The target was a toxin from Sphingomonas, or possibly one domain of it. Its site combined an N-terminal strand with helical surfaces bearing both charged and hydrophobic side chains. The binder was an antibody Fv, with each chain numbered sequentially. All structures and effects were computed, and none was measured in a laboratory.

Target sequence: MRQLTILPDARDDLRAIEHYSIQEFGVAVADEYMNRIERALDRLLDYPESGPLYPGIRPPVRYLSVGSHHLFYDFDGQRITVARILHQATVPDDWL

Starting design: VH: DVQLQESGPGLVKPSQSLSLTCSVTGYSITSGESWNWIRQFPGNKLEWMGYISFMGRTKYNPSLKNRVSITRDTSKNQFFLKLNSVTAEDTARYYCTRGWYNMGYWGQGTLVTVSA VL: DIVMTQSQKFMSTSVGDRVSITCKASQNVDNFLAWYQQKPGQSPKLLIYSASRRYTGVPDRFTGSGSGTDFTLTINNMKSEDLADYFCQQAYSTQLTFGAGTKLELK

Predicted structure:
């Protein structure tokens, strides 16, 4: 089984998403959304190359869309590393 | 390689609390996944008790009626089970596991007997 | 909660046989269904997830099928090391639930 590592910045991104979602939509909606993100992360364990390369980014990075967010990750053949989880309107060059 | 190991008292008196520790090596409990407690009764029935996620989010089996709490110490790479107000019906083998939906990693399990 | 029913508690079989173990969910669980094998004195081991996907290291004689409410674990060319308890588990809801198990025995 492949291994998944969610880097500290991506964990902070998740905390921010959860906090915002609770504030704006309440605990039940936020919990559902966080579950959707976790299911997408679990799918990467089975399908690590399912995310396309993000256009114009060097070095190359893959992404997967979930709701209003992109999960930015890399796969080295054994380990899946999630670097950031950014709102789909965010220009990723600023953090990558 | 990832390993999980349960520890704690094997004997607990009725009305007291059961406390167990899962020690994890080879993977940080903050790096991903959910960290579960599952118990197996005499007669082999399996019951999921709850989890703490890599983010620290908790979910509990409602059938345990708020008797259960799961906490963690990320600096020791450990997570904990507390089950309050135990009775003989809580006698079981207790496992810690890693997995969101499918439990691919299990500890060896520890037998806890509730008896006067 | 979602009740998982394994209607046969015991199944008698012989080495070389094709064995099918069934599991029924009380409501739709899509393909969020896992199968576990447990040998005496051991922890459960994941065999099948997502109804039909074999976990790492699981022999191809184990196959999972079904979706929705009706699921089957099939062992082709049964071997003596396959004598064990088998449990299904749904992950459609956050409250994970298991079947009561099916014990596979020699005739």
């Amino acid at each position: 089984m492949r291994q998944l590592t969610i880097l500290p910045d991506a964990r902070d991104d998740l905390r921010a998403i959860e906090h915002y979602s609770i504030q704006e939509f309440g605990v039940a909606v936020a919990d559902e959304y966080m579950n959707r993100i976790e299911r997408a992360l679990d799918r990467l364990l089975d399908y690590p190359e399912s995310g396309p390369l993000y256009p114009g980014i060097r070095p190359p990075v893959r992404y997967l869309s979930v709701g209003s967010h992109h999960l930015f990750y890399d796969f080295d053949g054994q380990r899946i590393t999630v670097a950031r989880i950014l709102h789909q309107a965010t220009v990723p060059d600023d953090w990558l | 390689d990832v390993q999980l190991q349960e520890s704690g008292p094997g004997l607990v008196k009725p009305s007291q609390s059961l406390s167990l520790t899962c020690s994890v090596t080879g993977y940080s409990i903050t790096s991903g996944e959910s960290w579960n407690w599952i118990r197996q009764f005499p007669g082999n029935k399996l019951e999921w008790m709850g989890y703490i996620s890599f983010m620290g989010r908790t979910k509990y089996n409602p059938s345990l009626k708020n008797r259960v709490s799961i906490t963690r110490d990320t600096s020791k790479n450990q997570f904990f089970l507390k089950l309050n107000s135990v009775t003989a019906e809580d006698t079981a083998r207790y496992y810690c596991t890693r997995g969101w939906y499918n439990m691919g990693y299990w500890g060896q399990g520890t037998l806890v007997t509730v008896s006067a | 909660d979602i009740v998982m029913t394994q209607s046969q508690k015991f199944m008698s079989t012989s080495v070389g046989d094709r064995v099918s173990i069934t599991c029924k969910a009380s409501q739709n669980v899509d393909n969020f269904l896992a199968w576990y094998q447990q040998k005496p004195g051991q922890s459960p081991k994941l065999l099948i997830y997502s109804a039909s996907r074999r976990y790492t290291g699981v022999p191809d004689r184990f196959t999972g099928s079904g979706s929705g409410t009706d699921f089957t674990l099939t062992i082709n060319n049964m071997k003596s090391e396959d004598l064990a308890d088998y449990f299904c588990q749904q992950a459609y809801s956050t409250q994970l639930t298991f079947g009561a198990g099916t014990k596979l025995e020699l005739k």

In the starting model, heavy CDR-H1 lay along the target strand at L4 and I6. CDR-H2 reached from target I6, R11 and L14 to the acidic E18, D31 and E38, while CDR-H3 met the helix spanning E38 to D42. The light chain touched target M1, R39, D46 and Y47. Each variant was compared with the running best, initially this design.

Light R53H: a much worse binder, by prediction. The CDR-L2 arginine had rested against target D46 and Y47 and hydrogen-bonded to Y47. Histidine is shorter and mostly neutral, so it probably lacked both the reach and the charge suited to this acidic spot. The variant could not be placed reliably on the target.

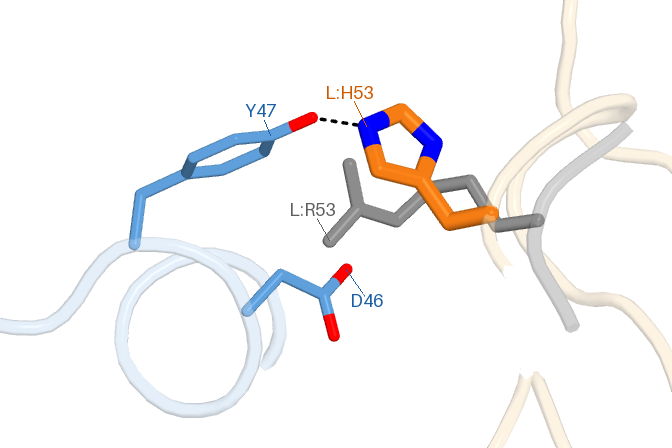
Light R53H beside target D46 and Y47, with the old side chain in gray, the new one in orange and target residues in blue. Only one of the repeated predictions is pictured each time, with dashes for its possible hydrogen bonds; the discussion ignores those that don't recur across predictions.

With heavy F54L, binding dropped sharply, per the model. The CDR-H2 phenylalanine had lain against target I6, R11 and L14. Leucine kept the hydrophobic character, but no dependable complex emerged, suggesting that this patch needed the broad face of a ring.

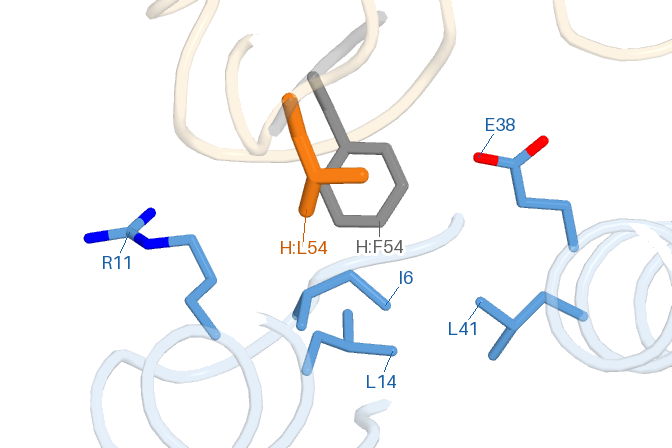
Heavy F54L with target I6, R11, L14, E38 and L41.

In our computational screen, heavy Y27W was predicted to weaken binding greatly. The CDR-H1 tyrosine had contacted target L4 and hydrogen-bonded to its backbone. Tryptophan is bulkier and carries its donor in a different place, so it may have been unable to reproduce that bond. Its binding geometry remained uncertain.

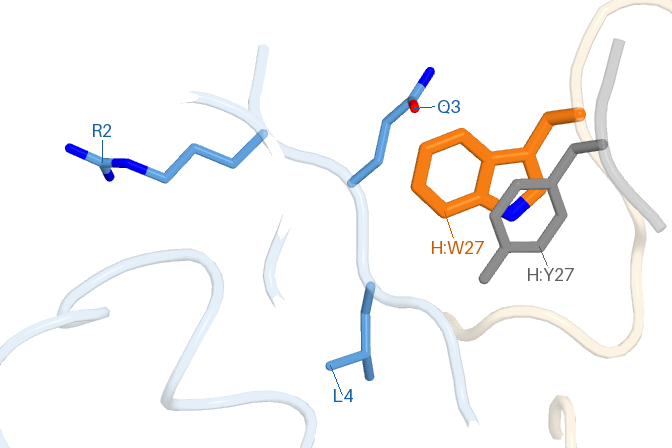
Heavy Y27W near target R2, Q3 and L4.

Heavy Y27D: a far weaker predicted binder, again without a trustworthy placement. Aspartate was probably too short to reach the backbone of target L4, and it offered a charge where the ring had met a hydrophobic side chain.

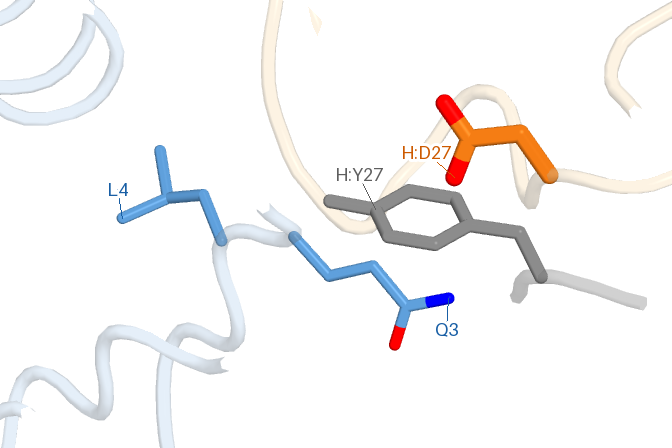
Heavy Y27D near target Q3 and L4.

When heavy G26T was tried, modelled binding fell steeply. This CDR-H1 glycine had only grazed target Q3, so its contacts did not explain the loss of a well-defined complex. Glycine permits backbone angles that threonine disfavors, and the swap may have distorted the loop next to heavy Y27.

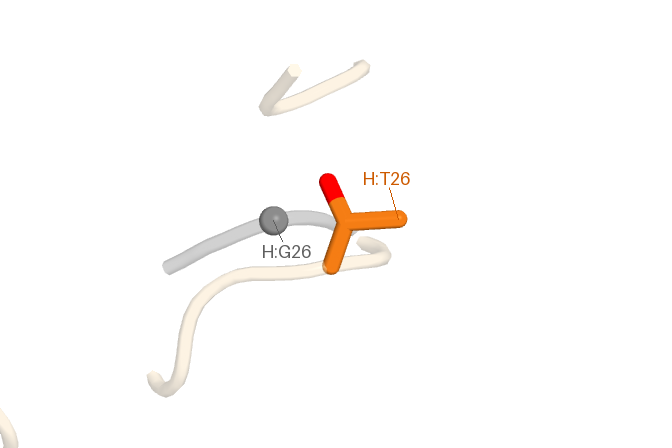
Heavy G26T, with no target residue near enough to be drawn.

Light A91W was predicted to weaken binding severely. The CDR-L3 alanine had hydrogen-bonded to target R39 through its backbone, an interaction that gains nothing directly from a larger side chain. The variant had no convincing docked arrangement, plausibly because the indole crowded the space around R39.

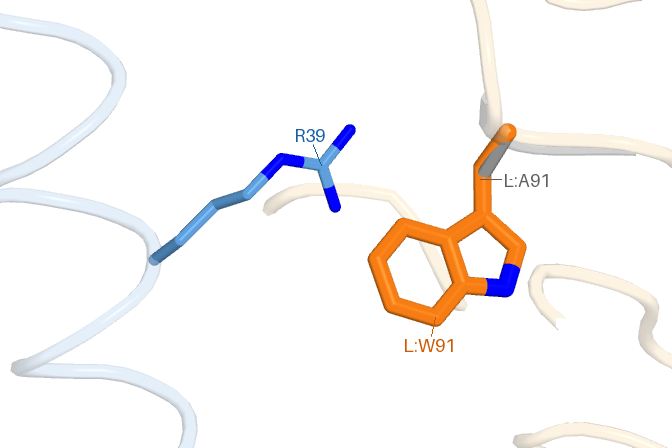
Light A91W, overlaid on the earlier design's pose, with target R39.

Heavy K59S: a much poorer binder in the model. The CDR-H2 lysine had formed a salt bridge with target D31, which a short, neutral serine could not replace. The predicted complex became unreliable, suggesting that this charge pair helped to hold the loop on the target.

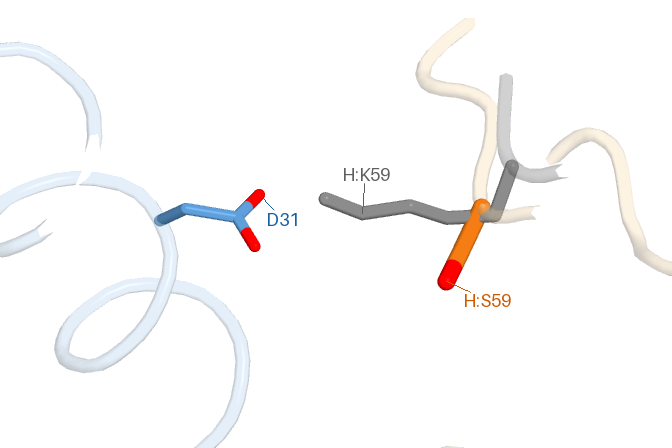
Heavy K59S opposite target D31.

With heavy Y101D, computed binding declined steeply and the orientation of the Fv was left in doubt. The CDR-H3 tyrosine had leaned on target R39 and D42 and hydrogen-bonded to the R39 backbone. Aspartate removed the ring and brought a negative charge near target E38 and D42, which probably outweighed any attraction to R39.

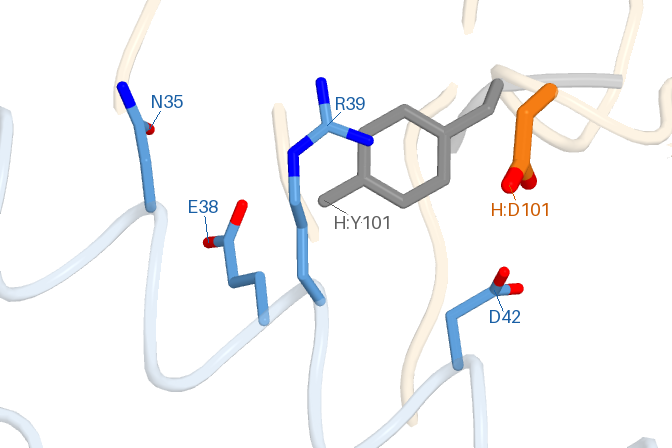
Heavy Y101D, superimposed on the earlier pose, with target N35, E38, R39 and D42.

The screen predicted that light T94S would greatly weaken binding. The CDR-L3 threonine had made only marginal contact with target N35, and serine differs from it by just a methyl group. The variant nevertheless lacked a credible binding mode, a result the contacts did not account for.

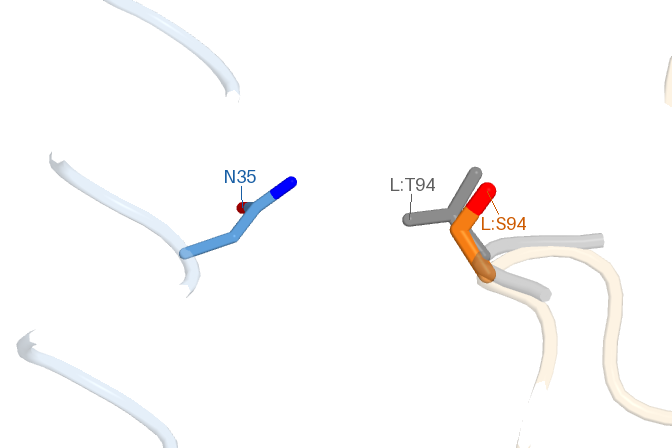
Light T94S near target N35.

Heavy M55D: a far worse predicted binder. The CDR-H2 methionine had nestled among target R11, L14 and R15. Although the two arginines might seem to invite an acid, no secure placement was found. The position probably depended on nonpolar contact with L14 and the aliphatic stems of those arginines.

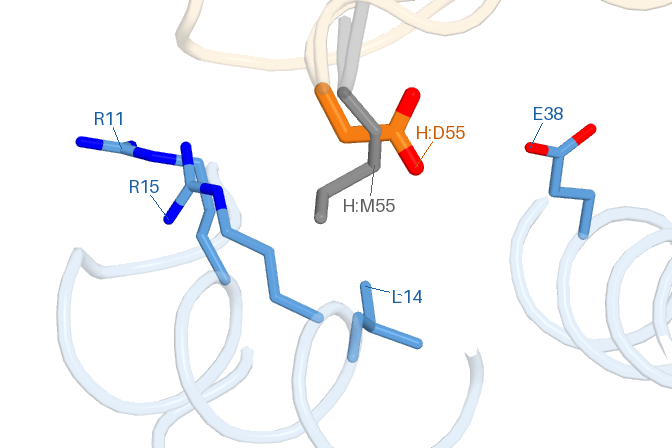
Heavy M55D, laid onto the earlier pose, with target R11, L14, R15 and E38.

When heavy M55L was tried, binding rose, per the model. Leucine retained the contacts with target R11 and L14, though not with R15 in this structure, and nearby heavy R57 gained contact with target M34. A compact hydrophobic side chain, less flexible than methionine, may have seated the loop better. This variant became the running best, and heavy L55 was carried forward.

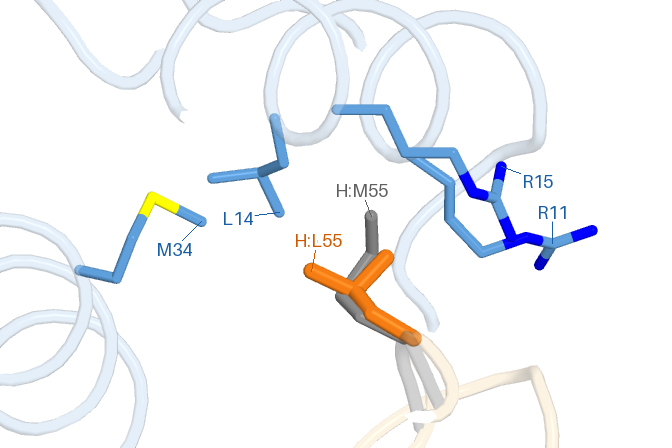
Heavy M55L with target R11, L14, R15 and M34.

In our screen, heavy L55P was predicted to weaken binding drastically, leaving the complex poorly defined. Proline has less reach than the leucine that had met target R11 and L14. It also restricts the backbone and lacks an amide hydrogen, so it may have bent CDR-H2 out of shape.

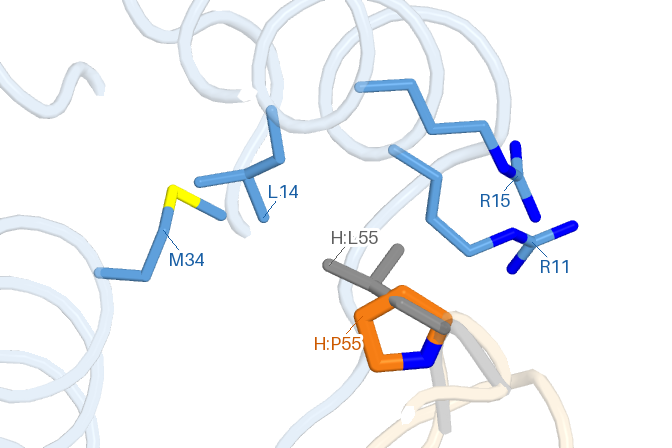
Heavy L55P, overlaid on the earlier pose, with target R11, L14, R15 and M34.

Heavy L55N: a much weaker binder, as modelled, with no reliable fit to the target. Asparagine is close to leucine in size but presents a polar amide toward target R11 and L14. Together with the aspartate result, this pointed to a need for hydrophobic character at heavy position 55.

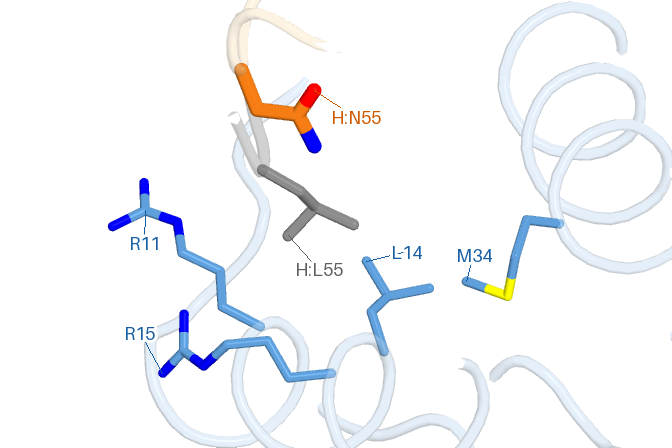
Heavy L55N beside target R11, L14, R15 and M34.

With heavy Y27Q, predicted binding fell sharply. In the running best, the tyrosine still hydrogen-bonded to the backbone of target L4. Glutamine can also donate hydrogen bonds, but it is shorter and more flexible, and its complex was uncertain. Like the tryptophan and aspartate results, this suggested that the particular geometry of tyrosine mattered.

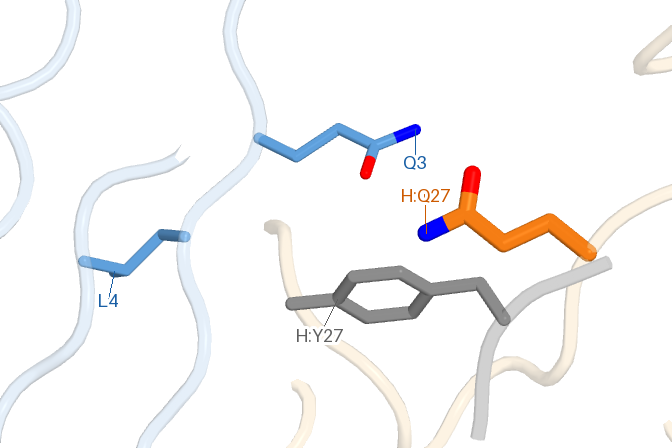
Heavy Y27Q beside target Q3 and L4.

Heavy Y101F was predicted to strengthen binding. Removing the hydroxyl cost the hydrogen bond to the backbone of target R39, but the ring kept its contacts with R39 and D42 and added N35 and E38. Heavy S31 gained contact with target T5, and heavy W100 exchanged target L4 for I6. The ring apparently settled more fully against the helix without its hydroxyl. This variant became the running best, carrying heavy M55L+Y101F forward.

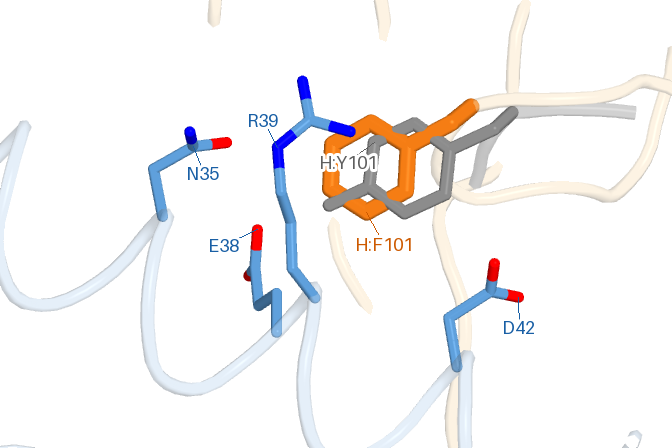
Heavy Y101F with target N35, E38, R39 and D42.

Heavy W100R: a far poorer binder by computation. The CDR-H3 tryptophan had contacted target I6, E38, L41 and D42. Arginine formed salt bridges with E38 and D42 and touched R39, but lost the hydrophobic partners I6 and L41.

The Fv also shifted on the target. Heavy Y27 left target L4 for M1 and the R2 backbone, heavy S31 picked up target Q3, and heavy T30 lost its backbone hydrogen bond to target R11. The new charge pairs apparently could not make up for the missing indole and the displaced CDR-H1.

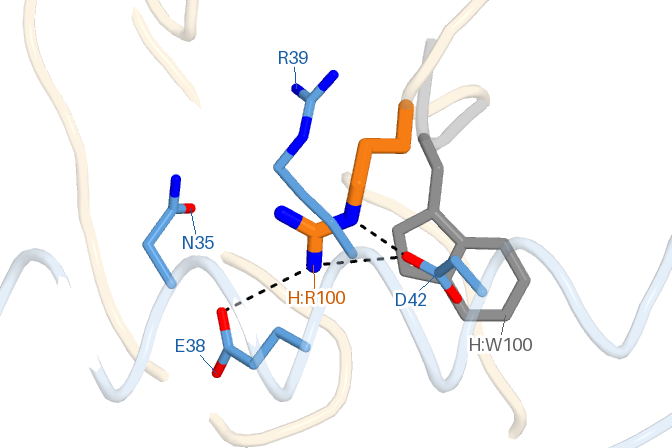
Heavy W100R, with the old binder laid onto the new pose, beside target N35, E38, R39 and D42.

When heavy F101D was tried, modelled binding dropped heavily, and the Fv could not be positioned with any certainty. The phenylalanine had covered target N35, E38, R39 and D42. As in the earlier swap from tyrosine, aspartate gave up that surface and was probably repelled by the two acids.

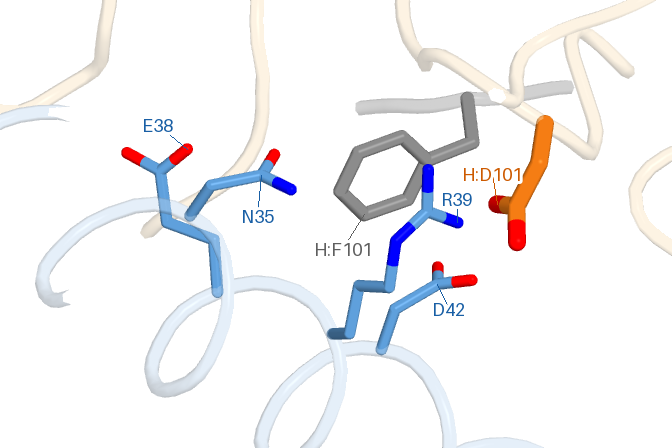
Heavy F101D, superimposed on the earlier pose, with target N35, E38, R39 and D42.

Our screen predicted much weaker binding for heavy S31R. The CDR-H1 serine had touched target T5 and formed a backbone-to-backbone hydrogen bond with I6. Arginine could in principle keep that bond, but its bulk, or its charge near target R11, may have prevented the close approach required. No dependable complex was obtained.

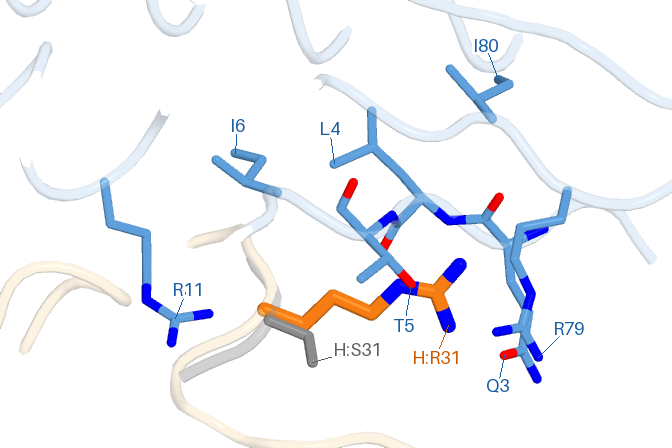
Heavy S31R, laid onto the earlier pose, with target Q3, L4, T5, I6, R11, R79 and I80.

The best design overall was heavy M55L+Y101F, which was predicted to bind far better than the starting design and had a confidently modelled interface.

Final design: VH: DVQLQESGPGLVKPSQSLSLTCSVTGYSITSGESWNWIRQFPGNKLEWMGYISFLGRTKYNPSLKNRVSITRDTSKNQFFLKLNSVTAEDTARYYCTRGWFNMGYWGQGTLVTVSA VL: DIVMTQSQKFMSTSVGDRVSITCKASQNVDNFLAWYQQKPGQSPKLLIYSASRRYTGVPDRFTGSGSGTDFTLTINNMKSEDLADYFCQQAYSTQLTFGAGTKLELK

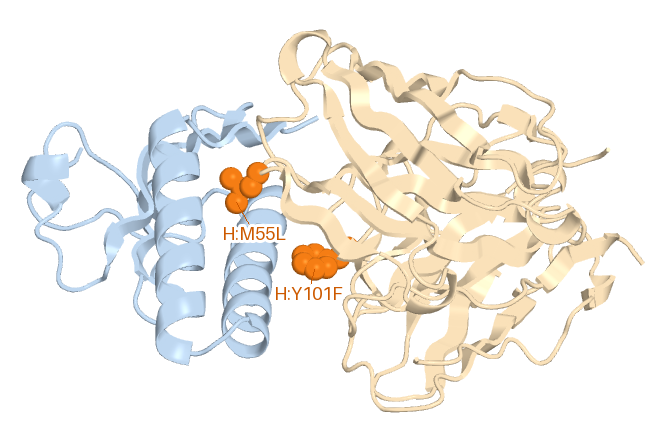
The whole final complex, with the target in pale blue, the binder in pale orange and the side chains that differ from the start as orange spheres.

For this target, the predictions favored a hydrophobic center. It comprised an aromatic ring at heavy 54 against target I6, R11 and L14, leucine at heavy 55 beside R11 and L14, tryptophan at heavy 100 reaching I6 and L41, and phenylalanine at heavy 101 along the helix from N35 to D42. Along the target strand, they favored tyrosine at heavy 27 and a small serine at heavy 31, both hydrogen-bonded to the target backbone.

At the edges, the models favored long, positive side chains, with heavy K59 facing target D31 and light R53 facing D46 and Y47. Heavy R57 bridged target E18, D31 and E38, although it was never varied. Also untested were two like-charge pairings in the final model, heavy E33 near target D42 and heavy R72 near target R15.

The predictions argued against added bulk at heavy 31 or light 91, proline at heavy 55, and the swaps tried at heavy G26 and light T94, despite their minimal contact. Above all, they disfavored trading the central hydrophobic side chains for polar or charged ones, even where an opposite charge on the target lay within reach.